A tryptophan is the landmark of this site. It lies on a strand of the target, just after a short run of glycines and a proline, and a broad aromatic surface like this gives a binder something to press against. The target is the small subunit of nitrite reductase (NAD(P)H) from Verrucomicrobiota, possibly one domain of it. The binder is a nanobody. Every structure and every effect on binding described here comes from computation; none has been measured in a laboratory.

Target sequence: MADFTPVIAVSDLVKGQGRTVEIAGKRIAIFNVDDQIYALEDDCPHRGGPLGPGWVTAEKCTVACPLHGWEFDLKTGAGLTVPARPVRTYPVKVVEGKIEVAV

Starting nanobody: QVQLQESGGGLVQAGGSLRLSCAASGRTSSIEFMGWFRQAPGKEREFVAAIDWSSGSTNYADSVKGRFTISRDNAKNTVYLQMNSLKPEDTAVYYCAAAVRLTSTGWRNYWGQGTQVTVSS

Predicted structure:
């Protein structure tokens, strides 16, 4: 079992919100899409642009980097704009109202 | 909370131009990025252009580079999309988007309702 780290309450990440948290020295972007929580590496592979402020398209389950518009699948980290450049995803669970992420 | 209102859509012949506007209202002091997306019939929503609100730095999808220009008027909290040399494949509903900072590490997206652009051949 990977070690899950509590980060914030689910109530502190409303639908359509993204947030950057730091776990073990890594920046992780977390998103609430239709009451499902996703976690990606915060650094866009293009030029390190932050994904936390990215634009979420809920019906596609994707996030677009706000600096360069590169889109990524929130479930898998797959690059939709540049398939060869995915981002890492991280396991997430919710325990007693807290979001936990395994890095 | 932020509300976004697009305007300027319409019907135009190929080769023509349109200028879209998107006015932001509400708690607009924390807008960090604004941008445009579009959704063509039968296709998924795609990125068009974005502007960093503080620096004015811009970026474009490859399909619109050299034809479209995003700009801003900070005093009016308004972003514009100048669309030149329009093609039938630019036909879509165009959506304004904003990324608004809530905290040092948290953001919320806001979307407009969309404005139709139709480019006839």
């Amino acid at each position: 079992m990977a070690d899950f780290t509590p980060v914030i309450a689910v109530s502190d990440l409303v639908k359509g919100q993204g947030r950057t948290v730091e776990i073990a020295g890594k920046r992780i972007a977390i998103f609430n899409v239709d009451d499902q929580i996703y976690a990606l590496e915060d650094d866009c592979p293009h030029r390190g642009g932050p994904l936390g402020p990215g634009w979420v398209t809920a019906e596609k389950c994707t996030v677009a980097c706000p600096l360069h518009g590169w889109e990524f699948d929130l479930k898998t980290g797959a690059g939709l704009t540049v398939p060869a450049r995915p981002v890492r995803t991280y396991p997430v669970k919710v325990v007693e109202g807290k979001i936990e992420v395994a890095v | 909370q932020v509300q976004l209102q697009e305007s300027g859509g319409g019907l135009v012949q190929a080769g023509g131009s349109l200028r879209l506007s998107c006015a932001a209202s509400g708690r607009t002091s924390s807008i960090e990025f604004m941008g445009w997306f579009r959704q063509a019939p039968g296709k998924e929503r795609e990125f068009v252009a974005a502007i960093d609100w503080s620096s004015g730095s811009t970026n474009y999808a490859d399909s619109v580079k050299g034809r479209f220009t995003i700009s801003r008027d900070n005093a009016k909290n308004t972003v514009y999309l100048q669309m030149n040399s329009l093609k039938p494949e630019d036909t879509a509903v165009y959506y304004c988007a904003a990324a608004v900072r809530l905290t040092s590490t948290g953001w919320r997206n806001y979307w407009g309702q969309g404005t139709q652009v139709t480019v006839s051949s």

Residues are counted straight along each chain, not by an antibody numbering scheme. The tryptophan is W55 of the target. In the starting model, the nanobody's F33, A50, A97, A99, N109 and W111 all lie against it. Around it are P53, P66 and L67, a polar edge with Q17, R19 and T20, and the charged residues K60 and E71.

## Variant 1: position 53

What does W to V at position 53 do? This CDR2 residue of the binder has no lasting contact with the target.

Result: a predicted gain, so V53 joins the current lead. V53 has no steady contact either, and the hydrogen bond from the binder's T105 to target R19 disappears. The contacts do not explain the gain.

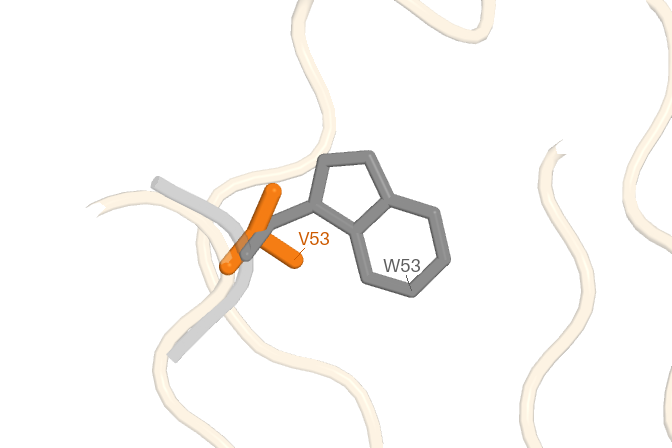
Close-up of W to V at position 53, with the old side chain gray and the new one orange; target residues are drawn in blue, but none is close enough to appear. Dashes in these pictures mark polar contacts in a single prediction; a bond that most other predictions lack is treated as absent in the text.

## Variant 2: position 33

Can F to M at position 33 hold the same surface? F33, in CDR1, lies against target residues P53, W55, P66 and L67.

Result: a large predicted loss; the current lead keeps F33. The model no longer places the binder reliably, so M33 has no contacts to read. Methionine is greasy but not aromatic, and the missing ring is a likely reason.

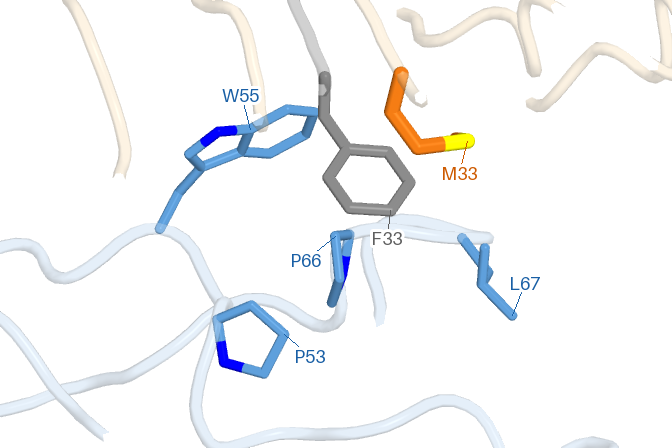
Close-up of F to M at position 33, near target residues P53, W55, P66 and L67.

## Variant 3: position 109

What if N becomes I at position 109? In CDR3, the N109 side chain hydrogen-bonds to the backbone of target G54 and V56 and rests on W55. Its own backbone pairs with that of G16.

Result: the prediction falls sharply, a large loss, and N109 stays. No trustworthy placement comes out of the model. Isoleucine's side chain cannot form hydrogen bonds, which probably matters here.

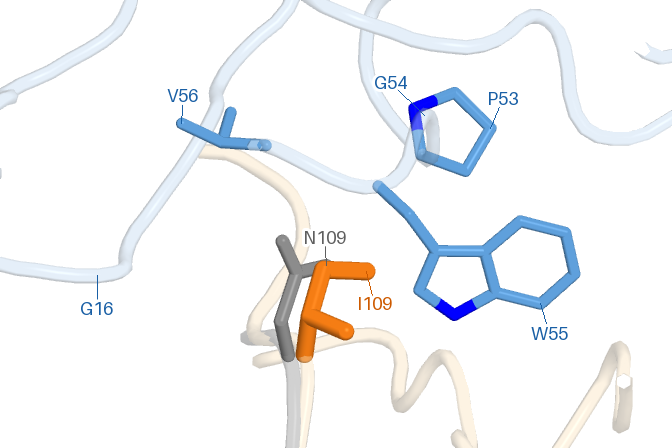
Close-up of N to I at position 109, laid onto the earlier design's pose, with target residues G16, P53, G54, W55 and V56.

## Variant 4: positions 99, 105 and 106

How do three CDR3 edits fare together: A to S at 99, T to S at 105 and G to L at 106? A99 touches target W55, T105 shares a backbone hydrogen bond with T20, and G106 only grazes G18 and R19.

Result: a predicted gain, and all three edits enter the current lead. The S99 side chain bonds to the backbone of P53, and S99 still touches W55. S105 keeps the T20 pairing and adds a hydrogen bond to R19, while L106 covers Q17 and R19. The added contacts may explain the gain, but the edits cannot be ranked separately.

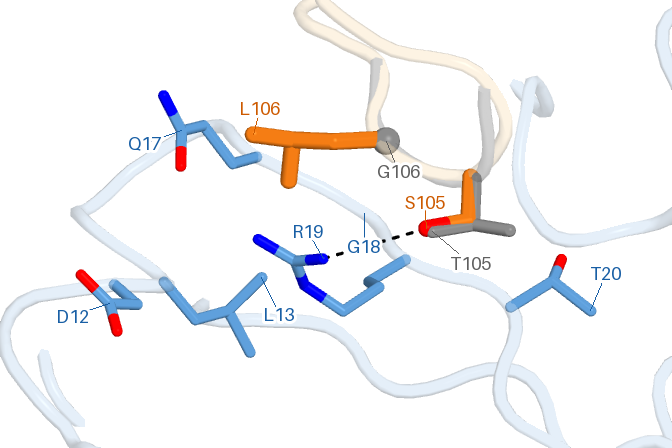
Close-up of T to S at position 105 and G to L at position 106, with target residues D12, L13, Q17, G18, R19 and T20.

## Variant 5: positions 99, 106 and 108

Does the CDR3 loop accept S to P at 99, L to S at 106 and R to K at 108? S99 bonds to the P53 backbone and touches W55, L106 covers Q17 and R19, and R108 lies on Q17, all on the target.

Result: a large predicted loss, with the current lead unchanged. The binding pose is too uncertain to show new contacts. Proline's side chain cannot replace serine's hydrogen bond, one possible factor among three edits.

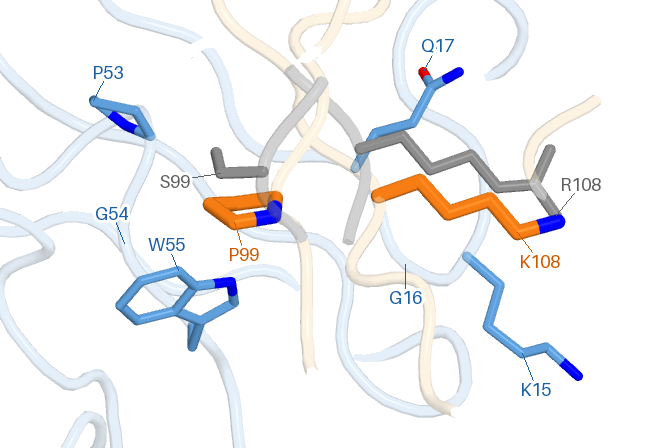
Close-up of S to P at position 99 and R to K at position 108, laid onto the earlier design's pose, with target residues K15, G16, Q17, P53, G54 and W55.

## Variant 6: positions 33, 50 and 107

What follows from F to L at 33, A to Y at 50 and W to L at 107? F33 covers P53, W55, P66 and L67. A50, in CDR2, touches W55. W107, in CDR3, lies on T20, G52 and P53 and pairs with G18 through its backbone.

Result: predicted binding suffers a large loss, and none of the edits is kept. The new side chains cannot be placed with confidence. Two aromatic rings are gone and a bulky one has replaced a small alanine; either change could contribute.

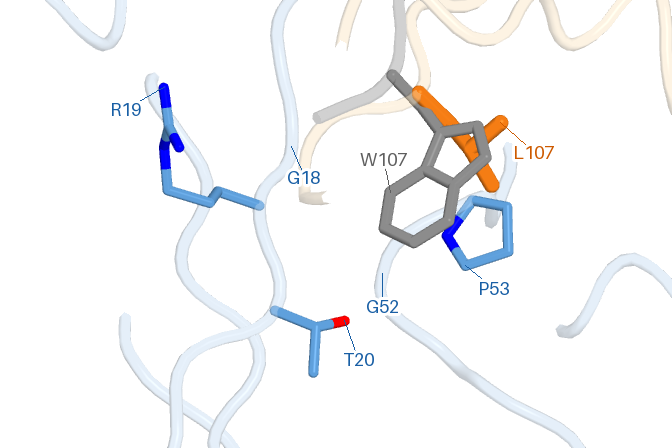
Close-up of W to L at position 107, laid onto the earlier design's pose, with target residues G18, R19, T20, G52 and P53.

## Variant 7: positions 99, 102 and 106

Can CDR3 take S to E at 99, L to I at 102 and L to P at 106? S99 sits by target P53 and W55, L102 touches Q17, and L106 covers Q17 and R19.

Result: another large predicted loss; the current lead stands. The modelled pose is unreliable. E99 is larger than serine and charged, a plausible problem beside W55, though the three edits remain tangled.

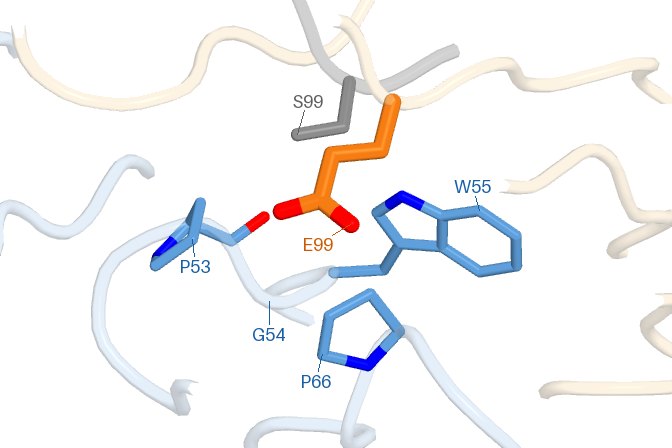
Close-up of S to E at position 99, with target residues P53, G54, W55 and P66.

## Variant 8: positions 33, 105 and 107

What do F to I at 33, S to P at 105 and W to F at 107 do together? F33 covers the target's P53, W55, P66 and L67. S105 bonds to R19 and pairs with the T20 backbone, and W107 lies on T20, G52 and P53.

Result: the edits are dropped after a large predicted loss. No dependable contacts emerge. P105 has no side-chain group to bond with R19, which may be part of the cause, but this test cannot judge F107 alone.

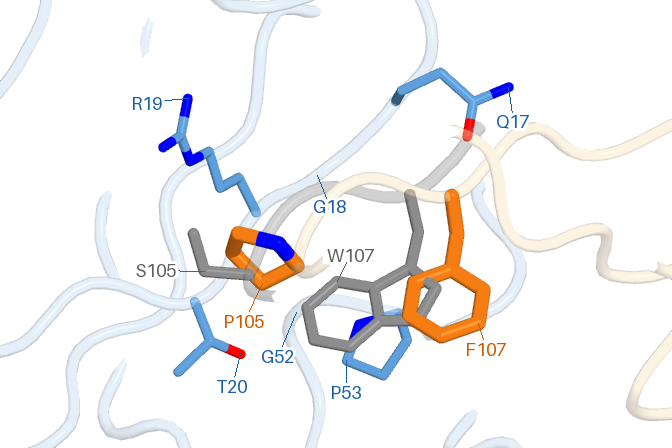
Close-up of W to F at position 107 and S to P at position 105, with target residues Q17, G18, R19, T20, G52 and P53.

## Variant 9: position 33

And F to Y at position 33, which keeps the ring and adds a hydroxyl? F33 still covers P53, W55, P66 and L67 of the target.

Result: predicted binding is essentially unchanged, so the current lead keeps F33. Y33 touches the same four residues. The shared aromatic ring probably accounts for the match.

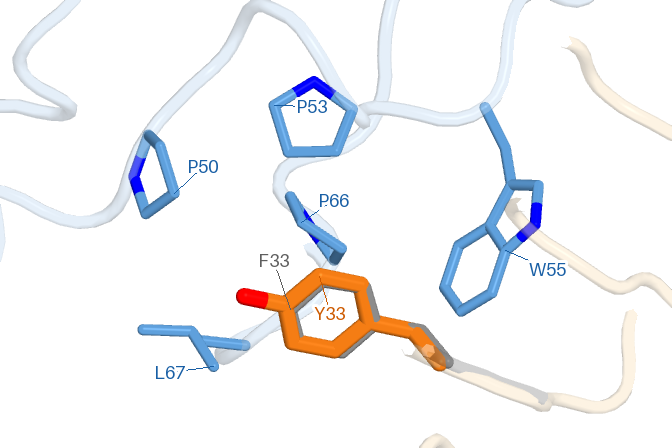
Close-up of F to Y at position 33, with target residues P50, P53, W55, P66 and L67.

## Variant 10: position 99

Would S to Q at position 99 serve as well? S99 bonds through its side chain to the backbone of target P53 and touches W55.

Result: a large predicted loss, and S99 remains. The model settles on no clear pose. Glutamine is polar too, so its extra length is the likelier obstacle.

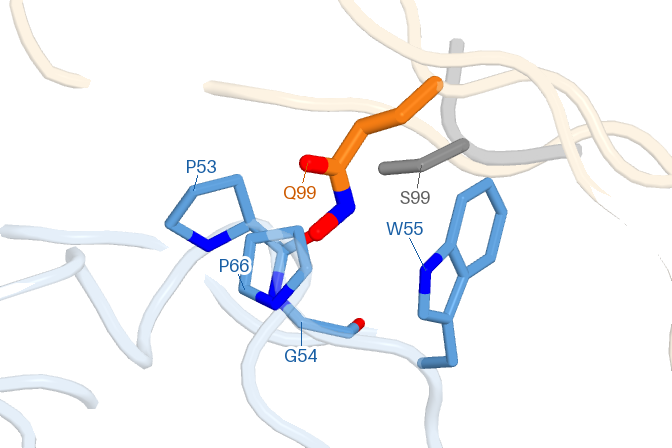
Close-up of S to Q at position 99, with target residues P53, G54, W55 and P66.

## Variant 11: position 107

What does W to K at position 107 change? W107 lies on target residues T20, G52 and P53, and its backbone pairs with G18.

Result: W107 stays, because K107 brings a large predicted loss. Its contacts cannot be read from so uncertain a model. Lysine swaps a broad aromatic surface for a charged, flexible chain, probably a poor match for P53.

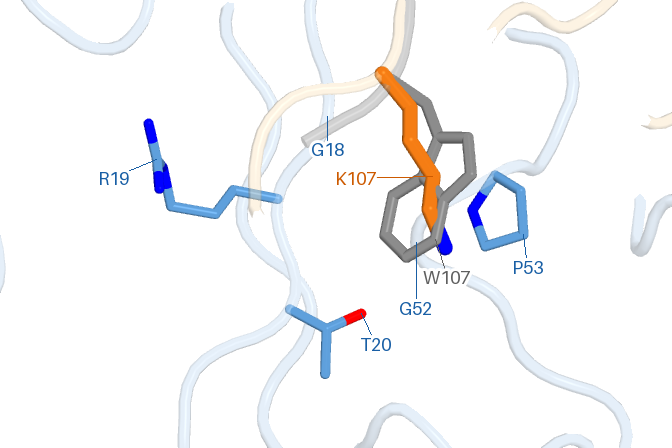
Close-up of W to K at position 107, laid onto the earlier design's pose, with target residues G18, R19, T20, G52 and P53.

## Variant 12: position 50

Is there room for A to E at position 50? The small A50 touches target W55.

Result: a large predicted loss; A50 is retained. The complex is not modelled convincingly. Glutamate is both bigger and charged, and either property may disturb the contact with W55.

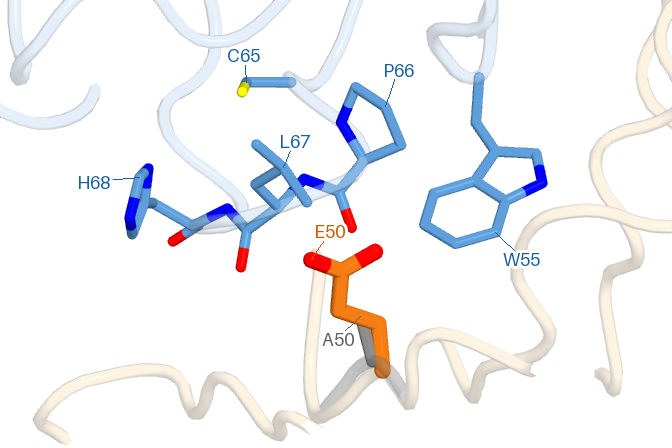
Close-up of A to E at position 50, laid onto the earlier design's pose, with target residues W55, C65, P66, L67 and H68.

## Variant 13: position 33

How does F to V at position 33 compare? F33 covers the target's P53, W55, P66 and L67.

Result: the computed outcome is a large loss, leaving F33 in the current lead. V33 has no reliable contacts to report. It is nonpolar, but smaller and without a ring, which likely leaves this surface poorly covered.

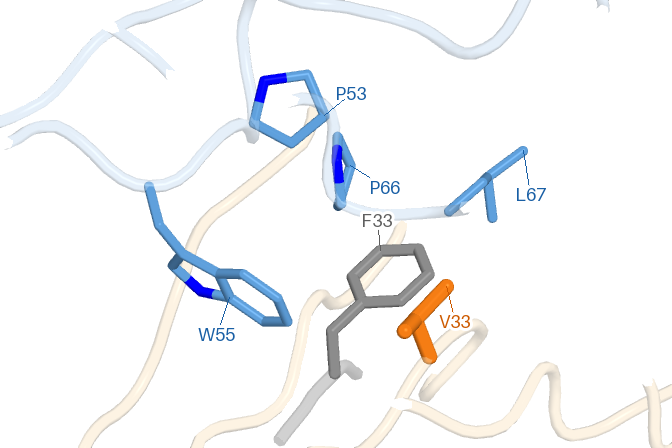
Close-up of F to V at position 33, with target residues P53, W55, P66 and L67.

## Variant 14: positions 33, 98 and 105

What about F to A at 33, A to E at 98 and S to T at 105? F33 covers P53, W55, P66 and L67. A98 hydrogen-bonds to W55 through its own backbone, and S105 bonds to R19 and pairs with T20.

Result: a large predicted loss, and the current lead is untouched. The pose cannot be trusted. Losing the ring at 33 is a probable contributor, but the other edits are not cleared.

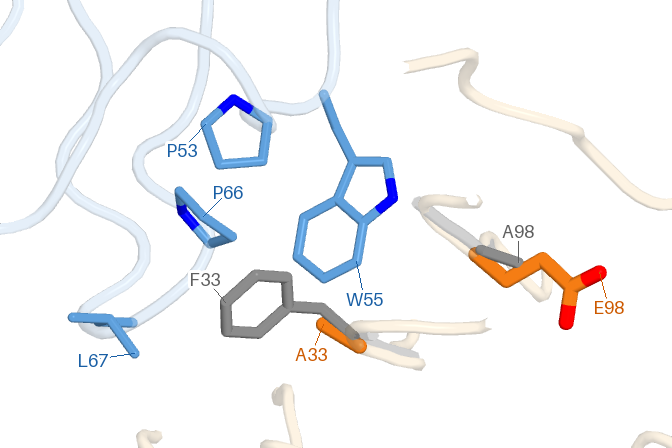
Close-up of F to A at position 33 and A to E at position 98, laid onto the earlier design's pose, with target residues P53, W55, P66 and L67.

## Variant 15: positions 50, 105 and 106

Can A to S at 50, S to Y at 105 and L to F at 106 improve the fit? On the target, A50 touches W55, S105 bonds to R19 and pairs with T20, and L106 covers Q17 and R19.

Result: a predicted loss, though not a large one; all three edits are dropped. S50 still touches W55 and its side chain bonds to the P66 backbone. F106 covers the same residues as L106. Y105 keeps T20 but loses the hydrogen bond to R19, which may contribute.

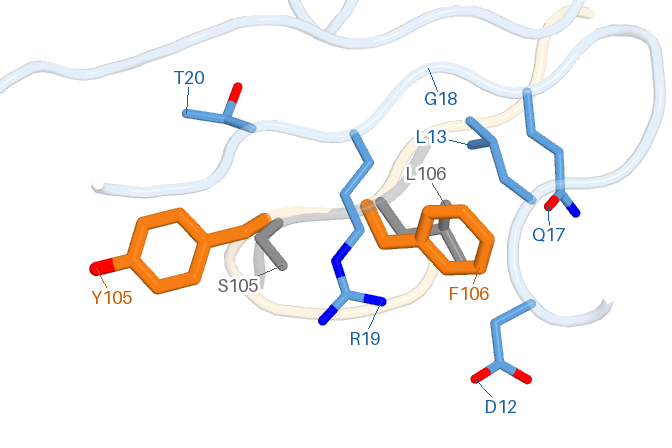
Close-up of L to F at position 106 and S to Y at position 105, with target residues D12, L13, Q17, G18, R19 and T20.

## Variant 16: position 109

What does N to S do at position 109? The N109 side chain bonds to the backbone of target G54 and V56 and rests on W55.

Result: a predicted gain, and S109 enters the current lead. S109 keeps W55 and the V56 bond but gives up G54. Elsewhere, the binder's R45 gains a hydrogen bond to T57 and a salt bridge with E71, while sitting close to the like-charged K60. R45's backbone bond to K60 and A50's contact with W55 are lost. The new pairing of opposite charges may outweigh these losses.

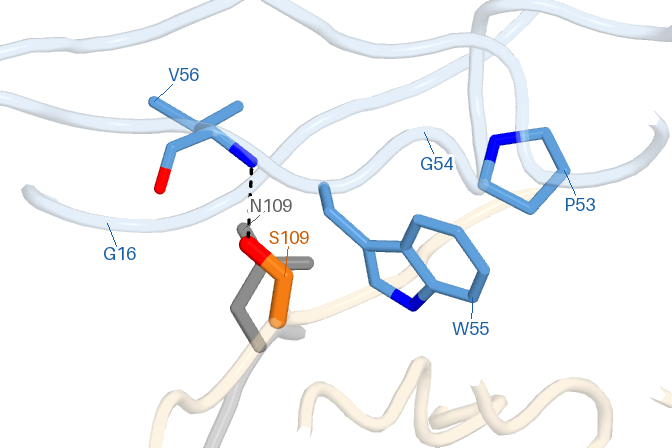
Close-up of N to S at position 109, with target residues G16, P53, G54, W55 and V56.

## Variant 17: positions 33, 35 and 99

Finally for CDR1 and CDR3 together, what do F to I at 33, G to L at 35 and S to Y at 99 do? F33 now covers P53, P66 and L67, G35 comes only lightly near W55, and S99 bonds to the P53 backbone.

Result: a large predicted loss, so the current lead is kept. The new contacts are undefined. Ring loss at 33 and added bulk at 35 and 99 are all plausible causes.

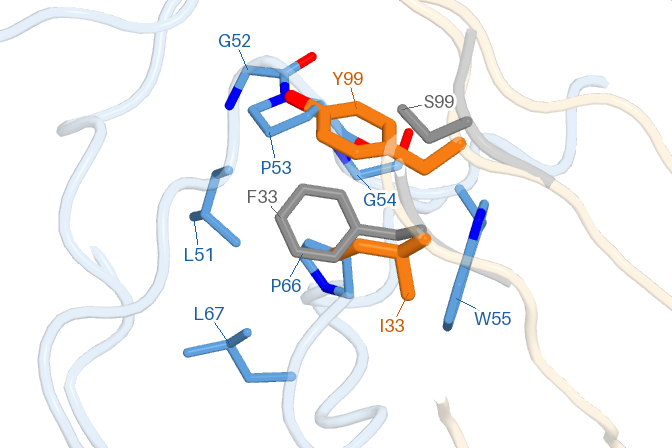
Close-up of F to I at position 33 and S to Y at position 99, laid onto the earlier design's pose, with target residues L51, G52, P53, G54, W55, P66 and L67.

## The overall best

The best design carries V53, S99, S105, L106 and S109, and shows a large predicted gain over the starting nanobody.

Final nanobody: QVQLQESGGGLVQAGGSLRLSCAASGRTSSIEFMGWFRQAPGKEREFVAAIDVSSGSTNYADSVKGRFTISRDNAKNTVYLQMNSLKPEDTAVYYCAASVRLTSSLWRSYWGQGTQVTVSS

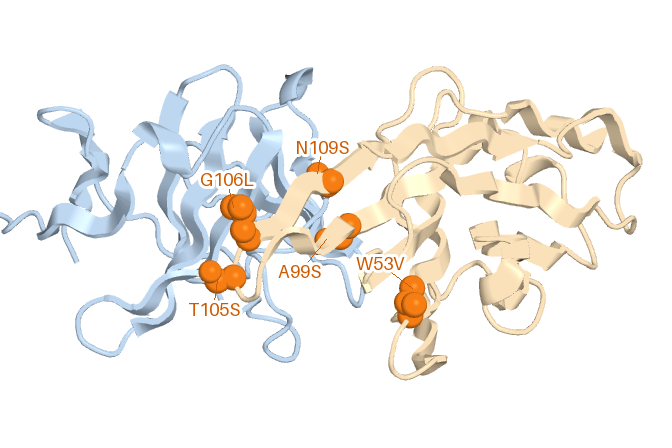
The whole final complex, with the target pale blue, the binder pale orange, and the side chains that differ from the start as orange spheres.

## What this target wants from a binder

The predictions favor an aromatic ring at position 33, against P53, P66 and L67: F and Y perform alike, while M and V each lose heavily alone. At 107, keep W over T20, G52 and P53; K fails alone, whereas L and F were tried only in groups.

Near W55 and P53, small residues are favored. At 99, S came in with a winning group, and the longer Q fails alone. At 50, A is the safe choice: E fails alone, and S remains unresolved.

Position 109 favors a small side chain that can hydrogen-bond to the V56 backbone: S beats N, and I fails. S105 facing R19 and T20, with L106 over Q17 and R19, is a promising pair whose separate contributions are unknown. R45 is worth keeping for its modelled salt bridge with E71, as is E44 for its own with K60. V53 is favored too, for reasons the contacts do not reveal.

Avoid non-aromatic replacements at 33, long or charged side chains at 99, and charge at 50 or 107.